User: The target is the PH domain of FYVE, RhoGEF and PH domain-containing protein 3 from Pongo abelii.

Target sequence: ELIKEGQIQKLSAKNGTPQDRHLFLFNSMILYCVPKLRLMGQKFSVREKMDISGLQVQDIVKPNTAHTFIITGRKRSLELQTRTEEEKKEWIQIIQATIE

Starting nanobody, numbered sequentially along the chain: EVQLVESGGGVVQPGGSLRLSCAASGFTLSRNIMYWYRQAAGIERELIASIFRDGETNYVDSVKGRFTISRDNSENTMYLQMNSLRAEDTGLYYCAKARPVVDLELGVVNLIPDVWGQGTLVTVSS

The predicted pose of the binder on its target:
């Protein structure tokens, strides 16, 4: 069941440039995706699948880092950025509720 | 029970404007990814605009800057504001509700229309 989806940014480890991404939150997993060509409908390539089981979410509050949080799975972490602080809080809240 | 009804189509001169409406019933429009399509005579349906649950919008190049998708969640209605209309914009305009289809083996998520309206006709002629 789809719980939440939306545009998100990934901070590039190379140069810190935000990269357009899309998150799909289901009750059992998060799919971290890149948008693809729109021919007959919107399509996304899955870059990471993270199970809700064992997932942690952490708020990042730093003076020079805006609207960022981390999701941590068994194998890796993703540092994500939203467009507003409110979007960040919404994502953290719904992800935490889905874990619980 | 799940239904989409388009309205607002009509005849308009080149350069004119129209606002199309897509009224949803049986589901909450703002909790779904929604599309606008158009179909000119003899051509297959073309996705022209989409709006995501977070409010992000996307447009094909042929309408970018001229068409604006929006929604009014209190009215459970989506809109397409069409400005600077051209003869090639003539066609039947459909709204659609998209459903995510996940294929983890291929590593894709497709947002496939699963509910359609019956369409509203837009004619741009001088």
């Amino acid at each position: 069941e789809l719980i939440k989806e939306g545009q998100i940014q990934k901070l590039s480890a190379k140069n810190g440039t935000p990269q357009d991404r899309h998150l799909f939150l289901f009750n059992s997993m998060i799919l971290y995706c890149v948008p693809k060509l729109r021919l007959m409908g919107q399509k996304f390539s899955v870059r990471e699948k993270m199970d809700i089981s064992g997932l942690q979410v952490q708020d990042i509050v730093k003076p020079n880092t805006a609207h960022t949080f981390i999701i941590t799975g068994r194998k890796r972490s993703l540092e994500l950025q939203t467009r507003t602080e409110e979007e960040k809080k919404e994502w953290i809240q719904i992800i935490q509720a889905t874990i619980e | 029970e799940v239904q989409l009804v388009e309205s607002g189509g009509g005849v308009v001169q080149p350069g004119g404007s129209l606002r199309l409406s897509c009224a949803a019933s049986g589901f909450t429009l703002s909790r779904n990814i929604m599309y606008w399509y158009r179909q000119a005579a003899g051509i297959e349906r073309e996705l022209i605009a989409s709006i995501f649950r977070d409010g992000e919008t996307n447009y094909v190049d042929s309408v970018k800057g001229r068409f604006t998708i929006s929604r009014d969640n209190s009215e459970n209605t989506m809109y397409l504001q069409m400005n600077s209309l051209r003869a090639e914009d003539t066609g039947l305009y459909y709204c659609a509700k998209a459903r995510p289809v996940v294929d983890l083996e291929l590593g894709v998520v497709n947002l496939i229309p699963d509910v359609w309206g019956q369409g509203t006709l837009v004619t741009v002629s001088s």

Model: All structures and binding effects discussed here are computed predictions, not experimental measurements.

User: With the starting nanobody as the reference, do F to G at position 52, N to W at 58 and V to W at 109 make a better or a worse binder?

Model: A far worse binder is predicted. In the reference, binder F52 lies against target E5, H22, Q42 and F44, binder N58 against target R38, and binder V109 against target F24. The variant has no reliable bound structure, so its contacts cannot show which mutation is responsible.

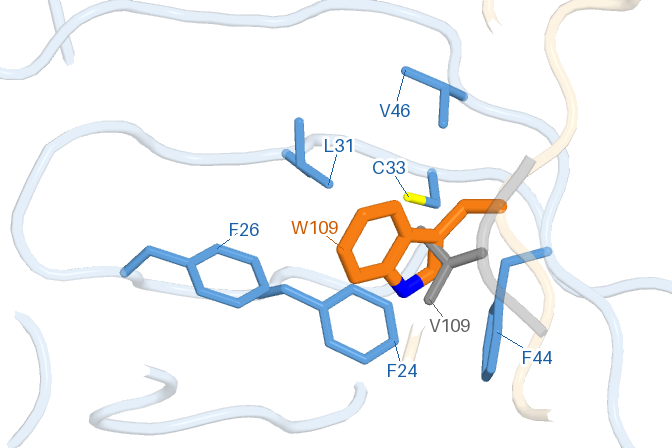
V to W at position 109, with the old side chain gray, the new one orange and target residues, including F24 and F44, blue. The close-ups each come from a single predicted structure, whose polar contacts are dashed; some don't hold up in repeat predictions, and the text doesn't count them.

User: Do F to E at position 52, V to G at 108 and V to T at 109 improve binding?

Model: No, predicted binding is much worse, and no dependable pose emerges. Glutamate could be repelled by target E5, glycine removes the side chain touching target K43, and threonine brings a hydroxyl toward target F24. Any of these could contribute.

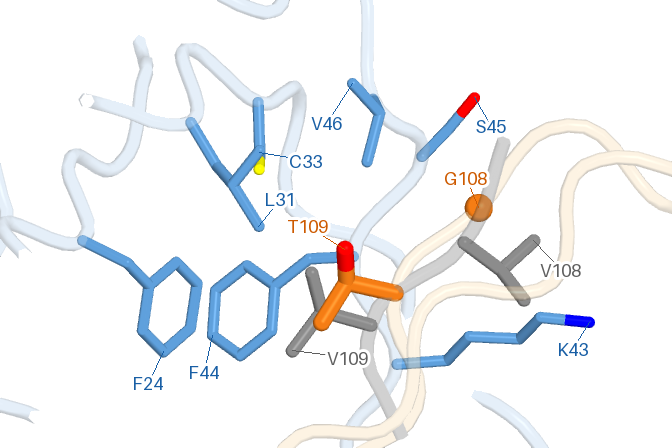
V to T at position 109 and V to G at 108, near target F24, K43 and F44.

User: Are P to N at position 100 and L to W at 104 expected to increase affinity?

Model: No, a large decrease is expected. In the reference's CDR3 loop, P100 touches target L2, and L104 touches target L31 and K49. The variant cannot be placed with confidence, so a looser loop or a crowded tryptophan remains conjecture.

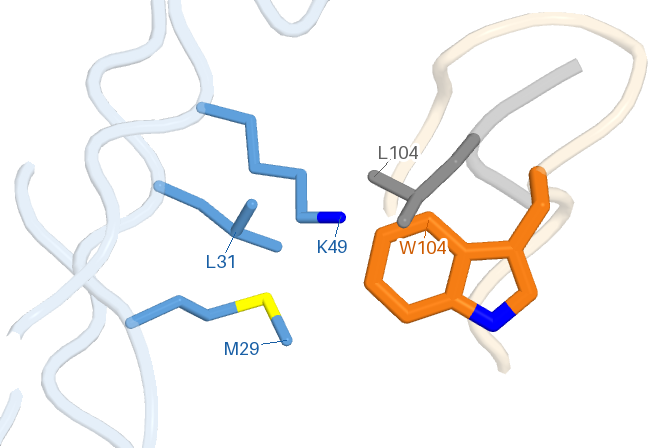
L to W at position 104, near target M29, L31 and K49.

User: Tell me whether V to Y at position 109 alone improves affinity.

Model: No, predicted affinity drops sharply. Binder V109 rests on target F24 while its backbone hydrogen-bonds to that of target F44. Tyrosine yields no trustworthy complex, which suggests that a large ring cannot fit while the backbones stay paired.

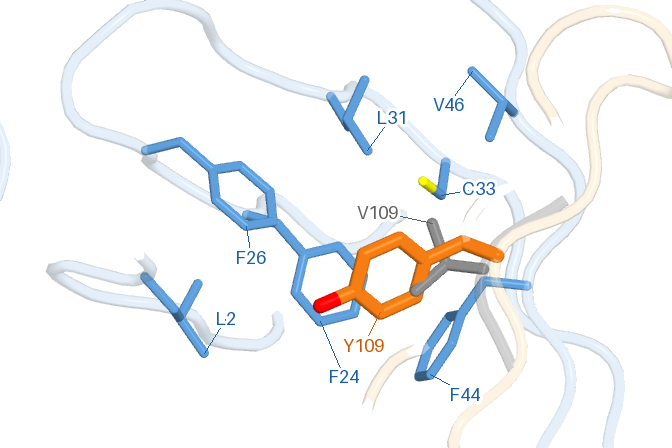
V to Y at position 109, among target F24, F26, L31 and F44.

User: Do R to M at position 53 and V to Y at 108 make this a better binder?

Model: Yes, they are predicted to, and this variant becomes the reference. Binder M53 loses arginine's hydrogen bond to the target I3 backbone, keeps its contacts with target E5 and adds one with K4. Binder Y108 reaches target S45 as well as K43. The gain comes despite binder Y35, Y37 and L47 losing contacts along target M40 to Q42.

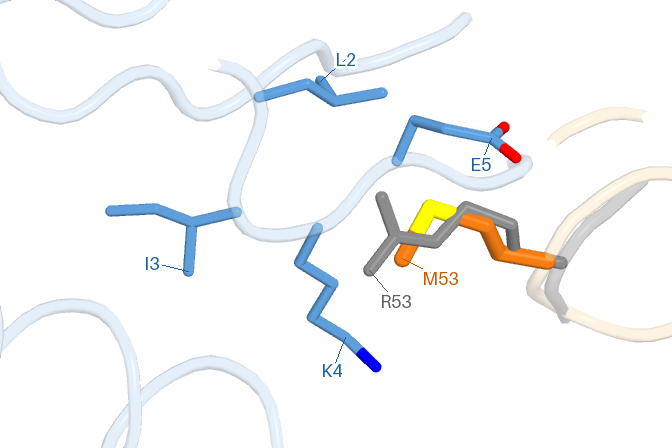
R to M at position 53, beside target I3, K4 and E5.

User: Predict how M to F at position 53, E to V at 56 and L to F at 111 affect complex formation.

Model: It is predicted to be strongly disfavored. Binder F53 loses target K4, V56 only grazes target Q7 and R83, and F111 no longer packs against target Q42, though their backbone bond survives. Binder I33 and F52 also lose target E5, suggesting a wider disturbance.

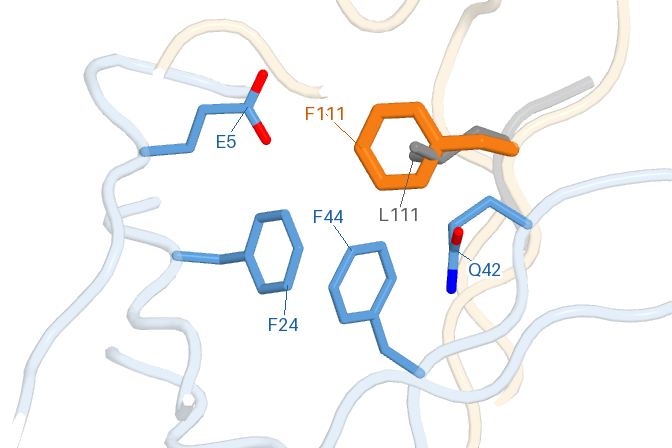
L to F at position 111, near target F24, Q42 and F44.

User: Does returning Y to V at position 108 give a better or a worse binder?

Model: A better one is predicted, and it becomes the reference. Valine keeps target K43 and gives up S45, so the contacts do not explain the gain. Only binder M53 now differs from the start, which credits the earlier improvement to methionine, perhaps because it suits the positive target K4 better than arginine does.

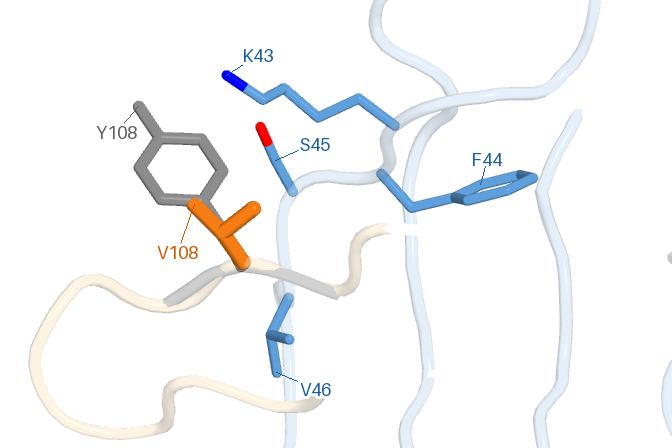
Y to V at position 108, beside target K43 and S45.

User: Do E to I at position 56, L to R at 106 and G to L at 107 improve binding?

Model: Yes, modelled binding improves, and all three join the reference. Binder position 56 trades target Q7 for R83. Binder L107 keeps glycine's backbone bond to target V46 and adds side-chain packing there, while position 106 has no consistent contact before or after. Added nonpolar contact may outweigh binder L104 losing target L31, but no single mutation can take the credit.

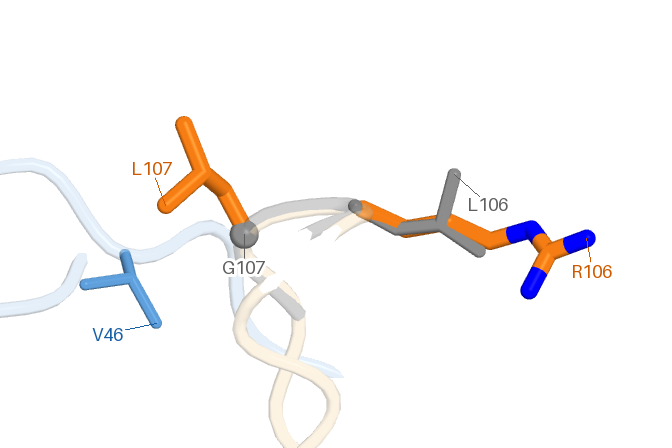
G to L at position 107 and L to R at 106, with target V46.

User: Is L to T at position 111 expected to increase affinity?

Model: No, a decrease is expected. Binder L111 nestles against target F24, Q42 and F44. Threonine still touches both rings and adds hydrogen bonds to the target backbone at G41 and Q42, but loses the Q42 packing. The new bonds apparently do not repay the loss of hydrophobic bulk.

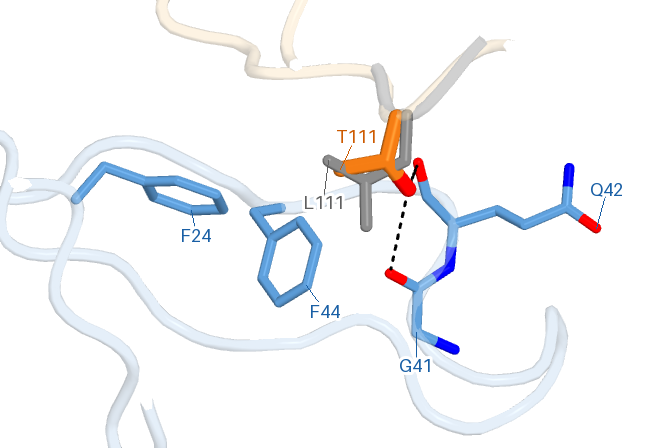
L to T at position 111, with target F24, G41, Q42 and F44.

User: Tell me whether F to Q at position 52 and M to D at 53 improve affinity.

Model: No, computed affinity falls steeply. Binder F52 covers target E5, H22, G41 and F44, whereas glutamine just brushes Q7 and H22. Binder D53 leaves target K4 and E5 and bonds to the Q7 backbone, which binder D54 releases. Losing the ring and placing an acid near target E5 are both plausible costs.

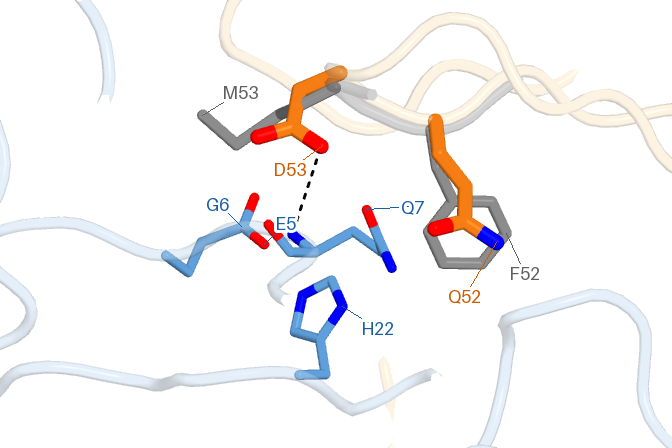
F to Q at position 52 and M to D at 53, with the old binder overlaid on the new pose, near target E5, Q7 and H22.

User: Do S to Y at position 50, L to I at 104 and V to G at 108 make a better binder?

Model: No, a worse one is predicted. Binder Y50 meets target M40 and G41, where serine hardly reaches M40, and positions 104 and 108 keep their contacts. However, binder N58 loses target M40 and binder D54 loses its backbone bond to target R83, so the new packing may come at the expense of existing contacts.

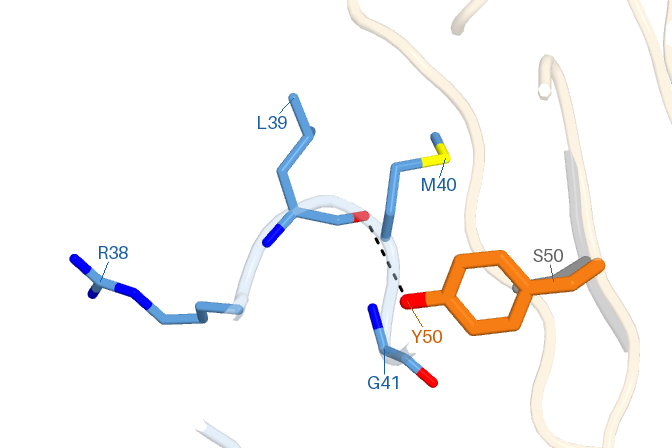
S to Y at position 50, beside target M40 and G41.

User: Predict the effect of P to V at position 100 on complex formation.

Model: It is predicted to be essentially unaffected, so the reference keeps proline. Binder P100 touches target L2, F24 and F26, and valine only F24. A compact nonpolar side chain may be enough here.

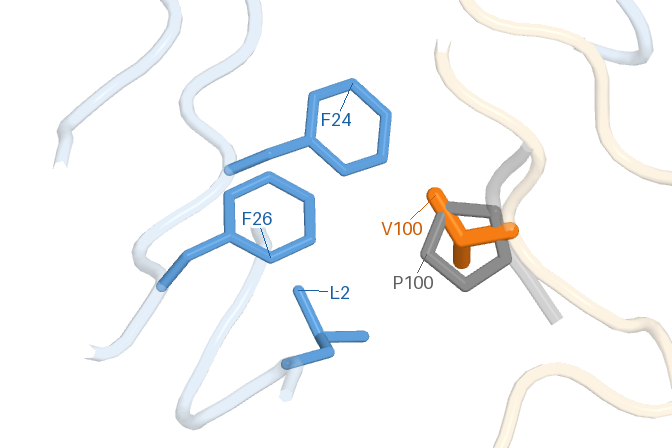
P to V at position 100, near target L2, F24 and F26.

User: Do S to Y at position 50, Y to W at 59 and L to D at 111 give a better or a worse binder?

Model: A much worse one is predicted. Binder Y50 contacts target L37 and Q42, while W59 loses tyrosine's faint contact with target M40. Binder D111 keeps the backbone bond to target Q42 but loses F24 and F44 and sits near the like-charged E5. That fits a hydrophobic preference at 111, although this variant does not isolate it.

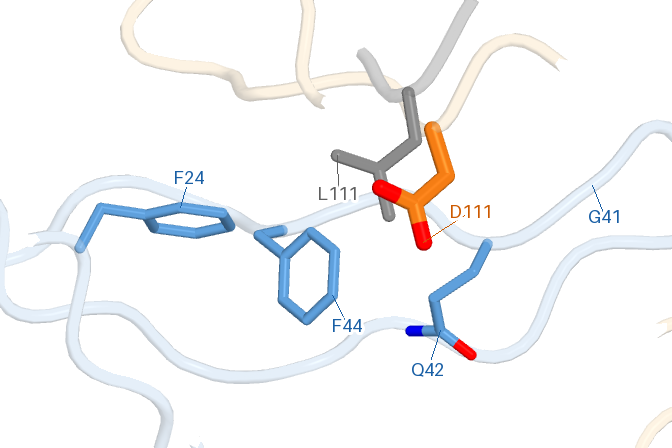
L to D at position 111, near target F24, Q42 and F44.

User: Does Y to I at position 59 improve binding?

Model: No, it is predicted to be roughly neutral, and the reference stands. Both side chains only skim target M40, so there is probably little to gain or lose.

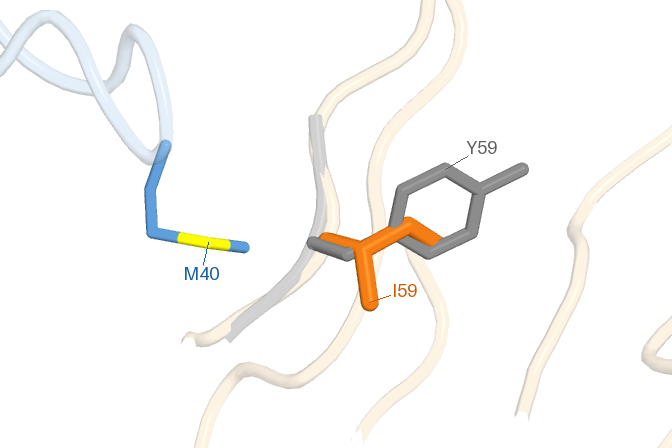
Y to I at position 59, with target M40.

User: Is N to W at position 58 expected to increase affinity?

Model: No, little change is expected, and asparagine stays. Binder N58 already touches target M40, and tryptophan extends the contact to G41. Covering more of this target loop seems to bring no net benefit.

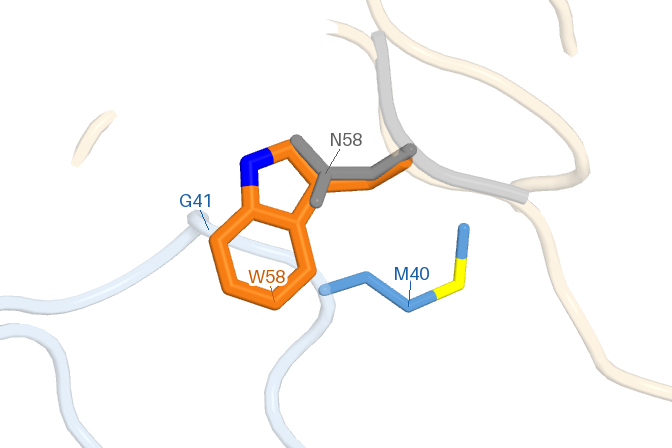
N to W at position 58, beside target M40 and G41.

User: Tell me whether I to Y at position 33 and L to T at 107 improve affinity.

Model: No, modelled affinity drops greatly. Binder Y33 still touches target E5, and T107 keeps the backbone bond to target V46 but loses the packing. Elsewhere, binder M53 loses target K4, P100 loses target F26, and D54 loses its salt bridge to target R83. Either mutation could drive this wider loosening.

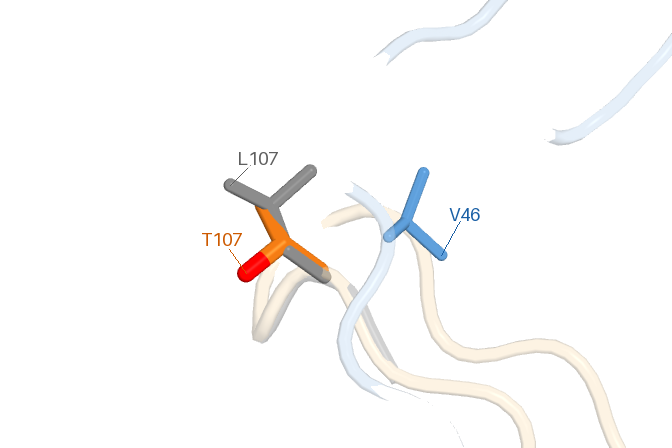
L to T at position 107, beside target V46.

User: Do I to T at position 56 and L to F at 111 make a better binder?

Model: No, the prediction is a worse one. Binder position 56 shifts from target R83 to Q7, and F111 gains target L2 but stops packing against Q42. Binder V109 loses target F24, and binder D54 loses its backbone bond to target R83 and nears the negative E5. The ring may crowd its neighbors, though threonine could also be responsible.

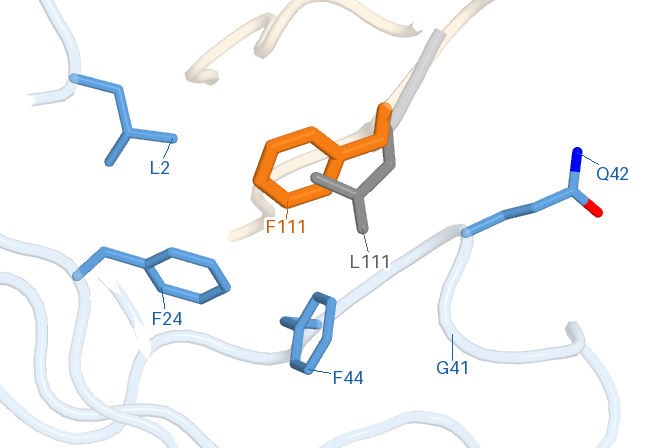
L to F at position 111, among target L2, F24, Q42 and F44.

User: Predict how S to T at position 50, D to N at 54 and L to I at 107 affect complex formation.

Model: It is predicted to be disfavored. Binder T50 gains a hydrogen bond to the target M40 backbone, and I107 preserves the contacts with target V46. Binder N54 exchanges aspartate's links to target G6, Q7 and R83 for a hydrogen bond to E87. Losing that network, salt bridge included, is a likely but unisolated cause.

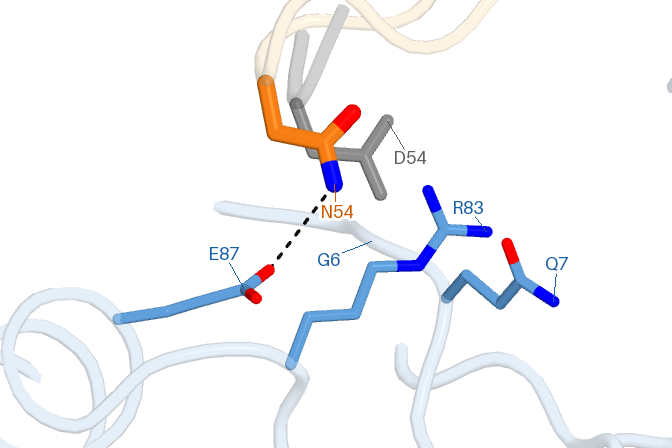
D to N at position 54, near target G6, Q7, R83 and E87.

User: Do I to L at position 33, V to I at 102 and L to F at 111 give a better or a worse binder?

Model: A far worse one is predicted. Binder L33 leaves target E5 and scarcely reaches G41, while I102 retains target F26 and L31. Binder F111 adds target L2, but binder V109 again loses target F24. Even conservative changes may upset a close fit, though these contacts only partly explain so large a drop.

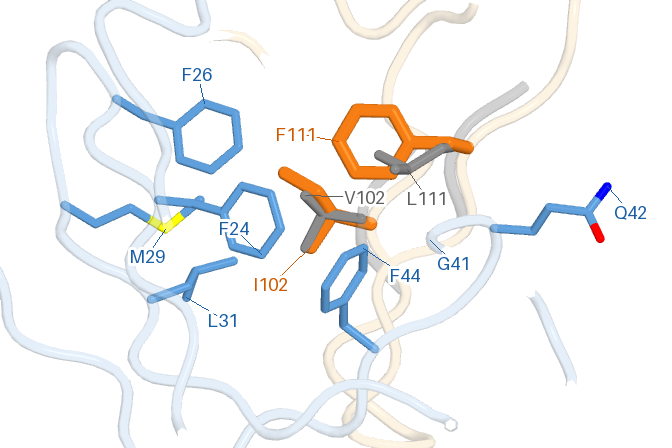
L to F at position 111 and V to I at 102, near target F24, F26, L31 and F44.

User: Which design is best overall?

Model: The current reference, which is predicted to bind far better than the start and has a confidently modelled interface. It carries R to M at position 53, E to I at 56, L to R at 106 and G to L at 107.

Final sequence: EVQLVESGGGVVQPGGSLRLSCAASGFTLSRNIMYWYRQAAGIERELIASIFMDGITNYVDSVKGRFTISRDNSENTMYLQMNSLRAEDTGLYYCAKARPVVDLERLVVNLIPDVWGQGTLVTVSS

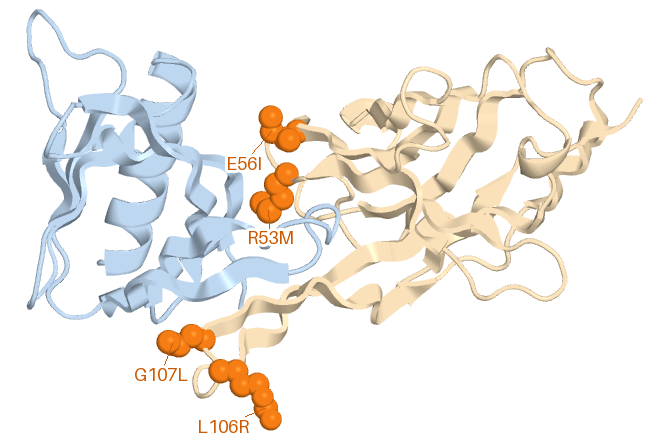
The whole final complex, with the target pale blue, the binder pale orange and the side chains that differ from the start as orange spheres.

User: What does this target want from a binder?

Model: The predictions favor a CDR3 whose backbone at 107, 109 and 111 pairs with target V46, F44 and Q42, with aliphatic side chains of fitting size. The clearest cases are valine at 109, against target F24, and leucine at 111, against target F24 and F44. Leucine at 107 covers target V46, though its support comes from combined mutations. Binder P100 and V102 extend the nonpolar contact across target L2, F26 and L31.

In CDR2, the predictions favor methionine at 53 beside target K4 and E5. Combined mutations also point to phenylalanine at 52, aspartate at 54 and isoleucine at 56, the last two meeting target R83, and to keeping isoleucine at 33 in CDR1.

They disfavor a bulky ring at 109, tyrosine at 108 and a polar residue at 111, and every variant with phenylalanine at 111 also fares worse. Binder positions 58, 59 and 100 tolerate the single mutations tried, without gain. Extra contacts or hydrogen bonds do not by themselves improve predicted binding, so the safer course is to preserve the backbone pairing and the hydrophobic fit around it.